Side-chain variants of a nanobody against a Mesorhizobium DUF3606 protein

The binder covers a mostly helical surface of a DUF3606 domain-containing protein from Mesorhizobium, where a phenylalanine, several leucines and an isoleucine lie among polar and charged side chains. It is a nanobody (VHH) of 121 residues, numbered sequentially along the chain and not by an antibody scheme. All structures here are computer models, and the effects on binding are predicted from them, not measured.

Target sequence: MRPAVGSHGRDIRKMTDEQEKPPAATDDVVRRLVNKTGITEAQARELVAFLGRNNWTSLLREARILNPKP

Starting nanobody sequence: EVQLVESGGGLVQPGGSLRLSCAASGFFSAPYSFIGWVRRAPGKGEELVAYFSVNTGGTDYADSVKGRFTISADISKNTAYLQMNSLRVEDTAVYYCAKYETRNGIPSTHWGQGTLVTVSS

Computed backbone of the complex, before any changes:
């Protein structure tokens, strides 16, 4: 999502250095999408950013269009 | 460089209609893409409203707008549209047009600057 649409840069001090990002669900959805469809992690992250991490049906559909096989 | 330009926002009464437009040169030229509308209401996060698959012509909508909003495209004008009918106060938001595409396997997302829709008596 474009930061200028109301999203601002954050100072994530402890969470960026020592821990995984707060929405572990986002990283999990990205991994699931990559594992299920074979798209790249970069492609999956952008899909999740656009369609939302809770929209699994659309994420899976678009990822399969992007990579129609195995 | 892709530059998305939105238009069509404004003030409308509940029950009214608006049509949003999103245009760019080369809008439909990528090997894989889809186009969508995302809205941000005051005090709320971003919500995907609708998207249109360029490769298949398929569409999907947020449950909150199904039956009221329709996304479409006019390829000859390099333009996508969001027709918004039966508008409600809760539809008040800044609406952003966005395009996801890949070129040589590399993904990118392009965003417009947003157009304000206000639904109020």
């Amino acid at each position: 999502m474009r930061p200028a649409v109301g999203s601002h840069g954050r100072d994530i001090r402890k969470m960026t250095d020592e821990q995984e990002k707060p929405p572990a669900a986002t990283d999990d959805v990205v991994r699931r999408l990559v594992n299920k469809t074979g798209i790249t992690e970069a492609q999956a992250r952008e899909l999740v950013a656009f369609l939302g991490r809770n929209n699994w049906t659309s994420l899976l559909r678009e990822a399969r269009i992007l990579n129609p096989k195995p | 460089e892709v530059q998305l330009v939105e238009s069509g926002g404004g003030l409308v009464q509940p029950g009214g209609s608006l049509r949003l437009s999103c245009a760019a040169s080369g809008f439909f030229s990528a090997p894989y893409s889809f186009i969508g509308w995302v809205r941000r209401a005051p005090g709320k996060g971003e919500e995907l409203v609708a998207y249109f698959s360029v490769n298949t012509g398929g569409t999907d909508y947020a449950d909150s707008v199904k039956g009221r909003f329709t996304i479409s495209a006019d390829i000859s004008k390099n333009t996508a549209y969001l027709q918004m009918n039966s508008l409600r106060v809760e539809d008040t938001a800044v609406y952003y047009c966005a395009k996801y595409e890949t070129r040589n396997g590399i993904p990118s997302t392009h965003w417009g600057q947003g157009t304000l829709v206000t639904v109020s008596s």

Each design makes one mutation in the reference, which is the best nanobody so far and initially the starting sequence.

T109A shortens a CDR3 threonine that hydrogen-bonds to target Glu46 and rests against target Phe50. Predicted affinity following T109A turns out lower. The variant cannot be placed reliably on the target, but alanine has no hydroxyl and little surface, so it probably gives up both contacts with nothing in exchange.

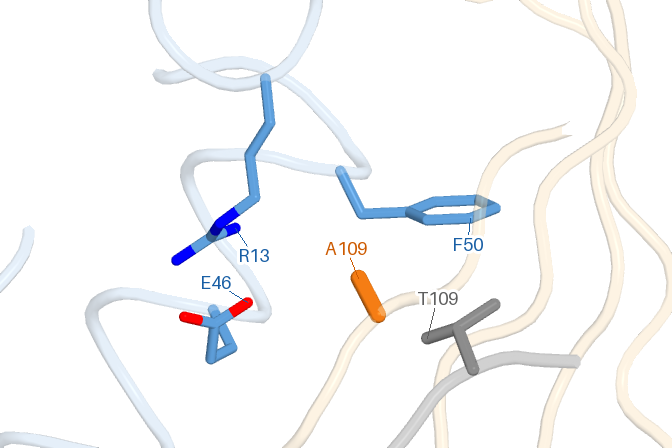
T109A is shown with the old side chain in gray, the new one in orange, and target Arg13, Glu46 and Phe50 in blue. Each close-up shows one of several predicted models, with close polar atoms joined by dashes; some don't hold up in repeat predictions, and the text doesn't count them.

Y51R replaces a CDR2 tyrosine that touches target Leu51, Ser58 and Glu62 and hydrogen-bonds to that glutamate. The computed effect on binding is strongly detrimental. No dependable bound structure emerges. Arginine could in principle pair with the glutamate, but a flexible, charged chain is presumably a poor substitute for the ring, particularly with target Arg61 nearby.

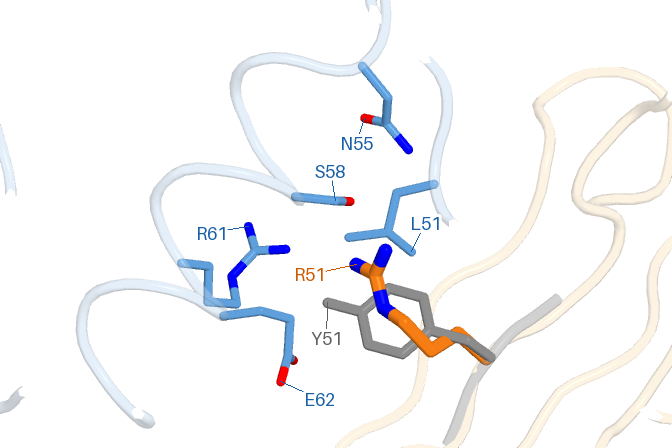
Y51R is shown on the reference pose with target Leu51, Asn55, Ser58, Arg61 and Glu62.

F34L changes a CDR1 phenylalanine that contacts target Leu47, Phe50, Leu51 and Glu62. The resulting interface is predicted to be far better than that of the reference, and this design becomes the new reference. Leucine keeps all of these partners except Leu47, while binder Leu48 loses touch with target Phe50. The contacts alone do not explain the gain, though the larger ring may have crowded the site.

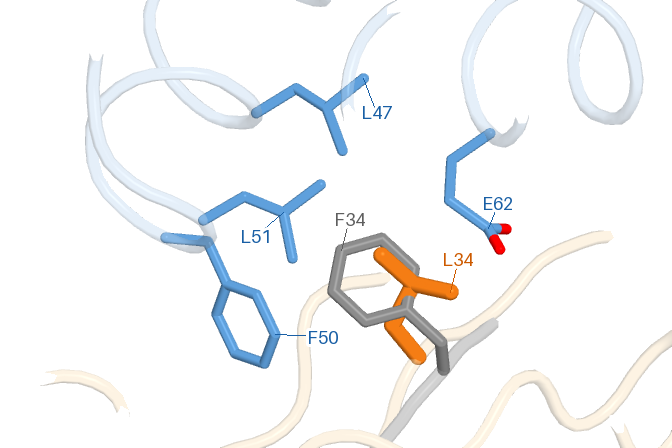
F34L is shown with target Leu47, Phe50, Leu51 and Glu62.

Y100Q replaces a CDR3 tyrosine that lies against target Glu46, Leu47 and Phe50 and hydrogen-bonds to the backbone of target Gln43. The variant is expected to bind far less tightly than the reference. Glutamine touches the same three residues but bonds to the backbone of Glu46 instead. Binder Tyr32 and Gly105 each lose a hydrogen bond, and binder Leu34 parts from target Leu51. The rigid ring likely supports the surrounding interface in a way that a flexible amide cannot.

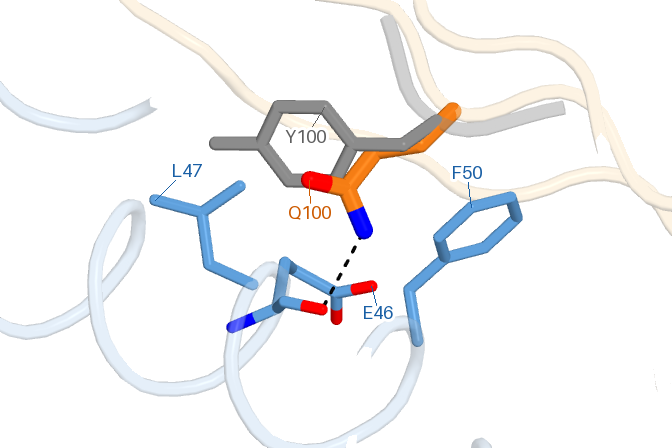
Y100Q is shown with target Glu46, Leu47 and Phe50, with the reference overlaid on the new pose.

T102S removes a methyl group from a CDR3 threonine that touches target Leu66. Predicted binding stays about where it was, and the threonine is retained. Serine leaves Leu66 and hydrogen-bonds to target Gln43, the backbone of binder Gly105 switches its bond from Gln43 to target Thr40, and binder Tyr32 loses its bond to the backbone of target Glu62. These gains and losses appear to cancel.

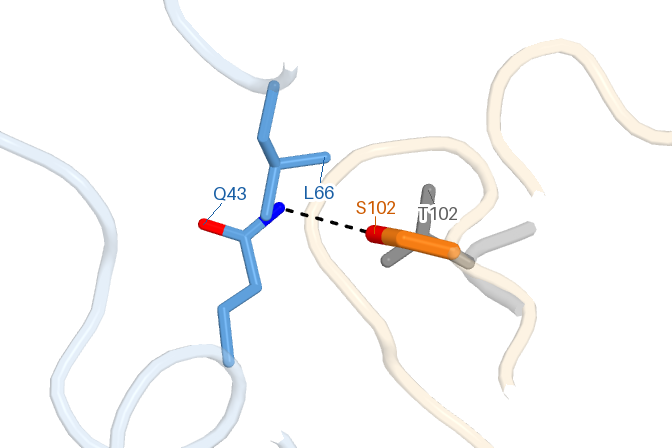
T102S is shown with target Gln43 and Leu66, with the reference overlaid on the new pose.

L34I moves the branch point of the CDR1 leucine that meets target Phe50, Leu51 and Glu62. In this variant, the binder's modelled hold on the target is essentially unchanged, and leucine stays. Isoleucine reaches the same residues, suggesting that either aliphatic shape fits. Binder Tyr32 again loses its bond to the target backbone, at no evident cost.

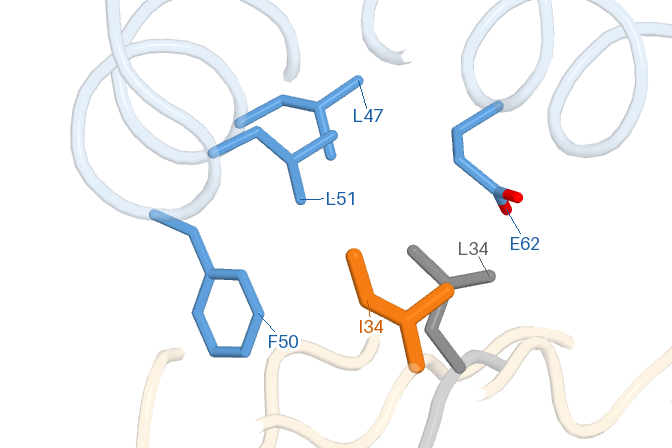
L34I is shown with target Leu47, Phe50, Leu51 and Glu62.

P107M replaces a CDR3 proline that sits against target Ala42, Gln43 and Glu46. Predicted affinity following the mutation turns out much lower. Methionine touches the same residues, but the backbone of binder Gly105 no longer bonds to Gln43. Proline restricts backbone rotation, so it probably helps hold the loop in a shape that fits this helix.

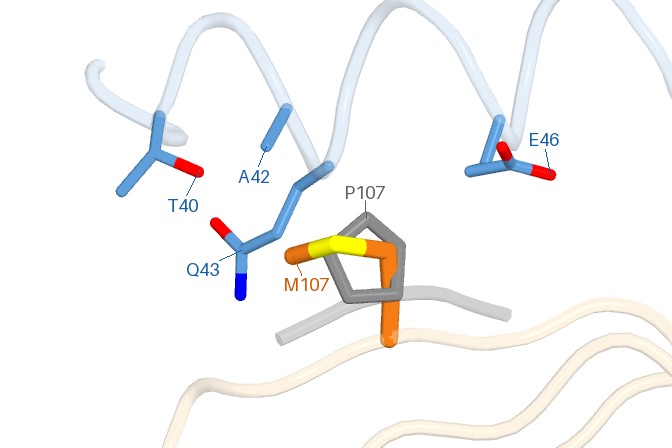
P107M is shown with target Thr40, Ala42, Gln43 and Glu46, with the reference overlaid on the new pose.

T102V exchanges the hydroxyl of the threonine beside target Leu66 for a methyl group. The predicted effect on binding is favorable, and the mutation joins F34L in the reference. Valine keeps the Leu66 contact and adds one with target Gln43. It is close to threonine in size and shape, so the benefit likely comes from presenting a fully nonpolar surface next to the leucine.

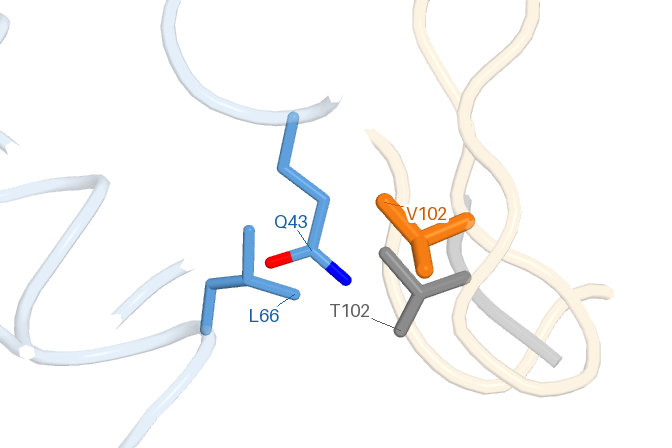
T102V is shown with target Gln43 and Leu66.

Y100N puts a short amide in place of the tyrosine that spans target Gln43, Glu46, Leu47 and Phe50. The computed interface is likely worse than that of the reference. Asparagine reaches only Phe50, binder Val102 loses contact with Gln43, and binder Tyr32 loses its bond to the target backbone. Binder Tyr51 now touches Phe50, which apparently does not make up for the missing ring.

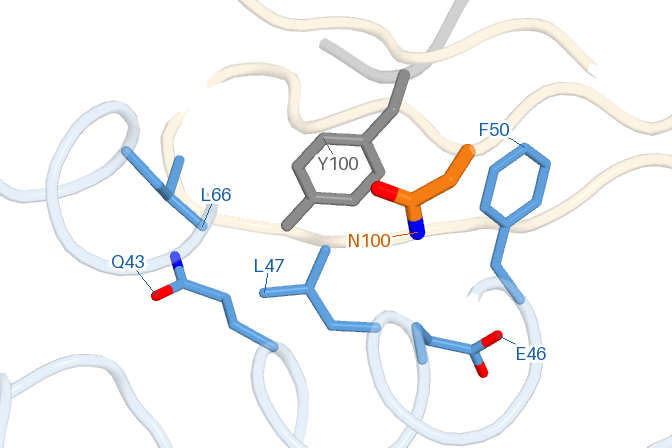
Y100N is shown with target Gln43, Glu46, Leu47, Phe50 and Leu66.

V102Y introduces an aromatic ring where valine contacts target Gln43 and Leu66. The variant is predicted to bind much less tightly than the reference. Tyrosine keeps both neighbors, but the hydrogen bonds from binder Gly105 to Gln43 and from binder Tyr32 to the target backbone disappear. Since serine, threonine and valine are all accommodated here, excess bulk is the likely cause.

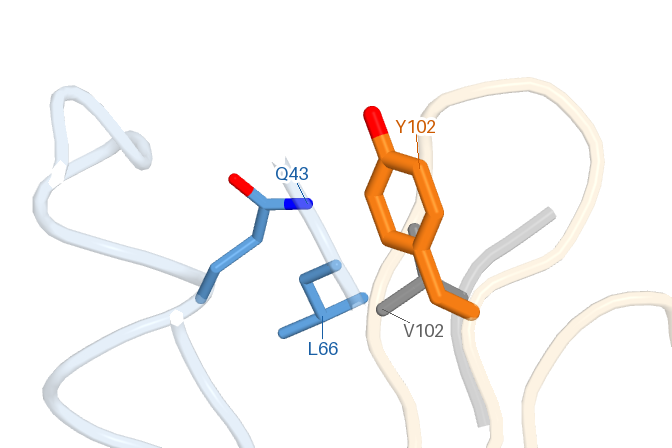
V102Y is shown with target Gln43 and Leu66.

S53Y enlarges a CDR2 serine that only grazes target Glu62. Modelled binding goes down sharply. The tyrosine forms a hydrogen bond to target Arg61, so the contacts do not account for the loss. One possibility is that the ring is hard to fit beside the target's charged Arg61 and Glu62.

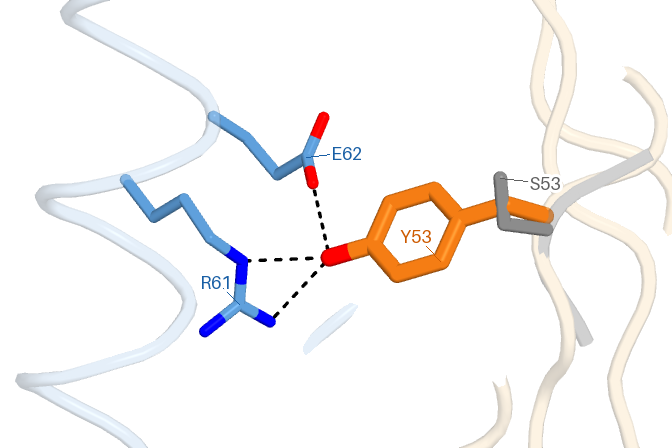
S53Y is shown with target Arg61 and Glu62, with the reference overlaid on the new pose.

I35V trims a CDR1 isoleucine that has only marginal contact with target Phe50. The binder's predicted hold on the target is about the same, and the mutation is not carried forward. Valine is equally peripheral, and binder Thr109 loses its contact with Phe50. This position seems to contribute little directly.

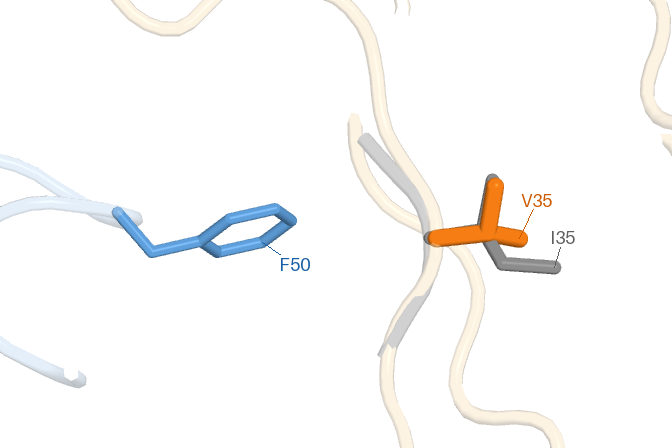
I35V is shown with target Phe50, with the reference overlaid on the new pose.

A98L extends a CDR3 alanine that rests on target Phe50. Computed affinity following A98L turns out roughly unchanged, so alanine remains. Leucine also touches Phe50, while binder Thr109 ceases to, which suggests that the extra bulk merely redistributes contact around the ring.

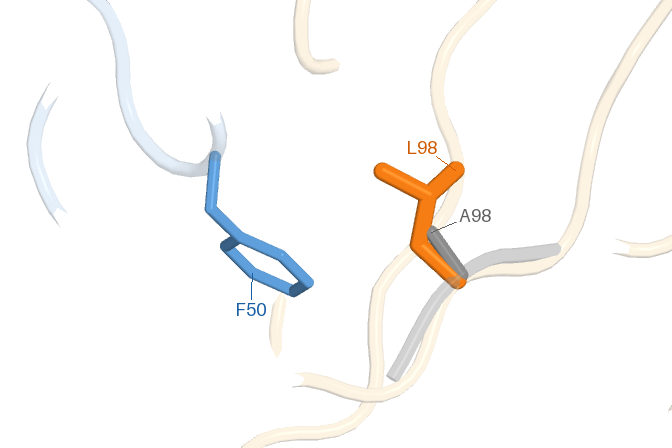
A98L is shown with target Phe50, with the reference overlaid on the new pose.

Y100I substitutes a branched aliphatic side chain for the tyrosine that bonds to the backbone of target Gln43 and covers target Glu46, Leu47 and Phe50. The expected effect on binding is severely detrimental. Isoleucine retains only Leu47 and Phe50. Binder Val38, Leu48 and Tyr51 gain contact with Phe50, while binder Thr109 loses it and binder Tyr32 loses its bond to the target backbone. Taken with the two amides, this implies that the site needs tyrosine's combination of reach, flat surface and hydroxyl.

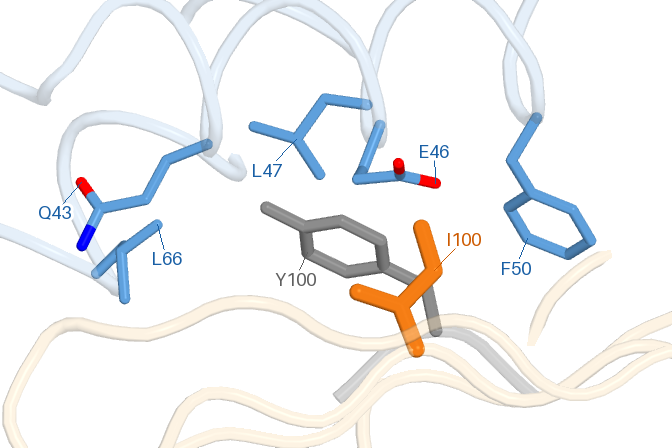
Y100I is shown with target Gln43, Glu46, Leu47, Phe50 and Leu66.

T109L places a larger, nonpolar side chain where threonine hydrogen-bonds to target Glu46 and touches target Phe50. The modelled interface is likely better than that of the reference, and this design takes its place. Leucine gives up the hydrogen bond but lies across target Glu46, Ala49 and Phe50, and binder Val38 and Tyr51 also come into contact with Phe50. Alanine and leucine both lack the hydroxyl, so their opposite outcomes probably reflect how much of the helix each can cover.

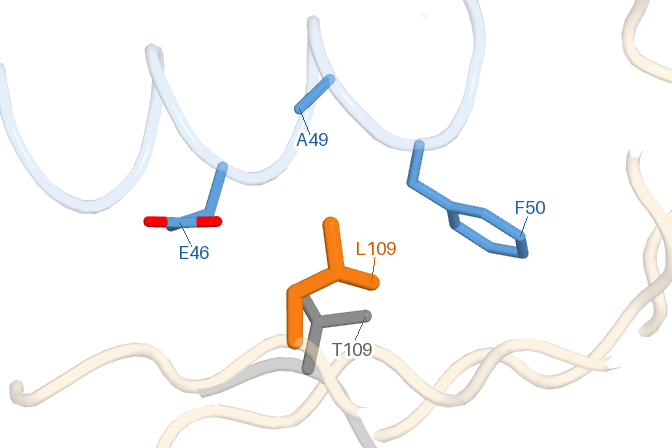
T109L is shown with target Glu46, Ala49 and Phe50.

L34N swaps the CDR1 leucine, which in this reference touches target Phe50 and Glu62, for a polar residue of similar shape. The variant is expected to bind less tightly than the reference. Asparagine stays against Phe50 and hydrogen-bonds to Glu62, but the nanobody shifts on the target and its Val38 loses contact with Phe50. The new bond probably does not repay the cost of removing water from an amide in a largely nonpolar site.

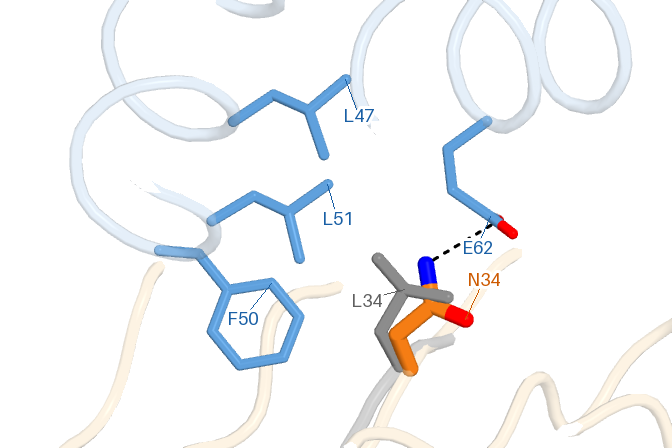
L34N is shown with target Leu47, Phe50, Leu51 and Glu62.

The best design overall carries F34L, T102V and T109L. It is predicted to bind far better than the starting nanobody, and its interface is modelled with confidence.

Final nanobody sequence: EVQLVESGGGLVQPGGSLRLSCAASGFFSAPYSLIGWVRRAPGKGEELVAYFSVNTGGTDYADSVKGRFTISADISKNTAYLQMNSLRVEDTAVYYCAKYEVRNGIPSLHWGQGTLVTVSS

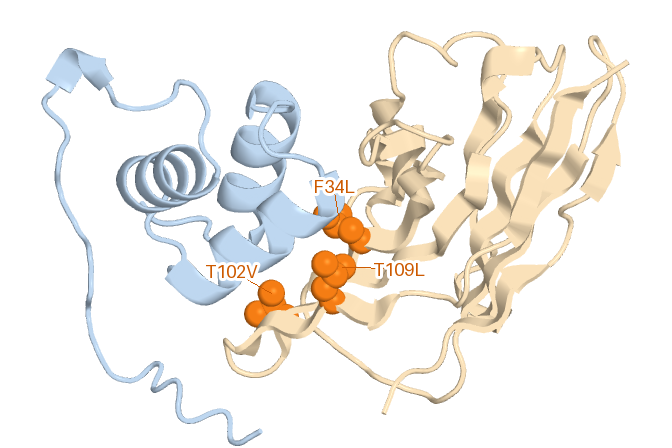
The final complex is shown with the target in pale blue, the binder in pale orange, and the F34L, T102V and T109L side chains as orange spheres.

The predictions favor a binder that surrounds target Phe50 and its neighbors with nonpolar side chains of suitable size. On the binder, this means leucine or isoleucine at position 34, a compact valine at 102 against target Gln43 and Leu66, and leucine at 109 across target Glu46, Ala49 and Phe50. They also favor keeping binder Tyr51, Tyr100 and Pro107, where every replacement tried lowers predicted binding. Binder Tyr32 bonds to target Glu62, and binder Asp60 to target Ser58 and Arg61, although neither is tested by mutation. Binder positions 35 and 98 tolerate the nonpolar changes tried, without benefit.

The predictions disfavor aromatic bulk at binder positions 34, 53 and 102, a polar amide at 34 or 100, and truncation to alanine at 109. An added hydrogen bond is no assurance of better predicted binding on this surface, where the gains come with nonpolar side chains that appear to match the space available.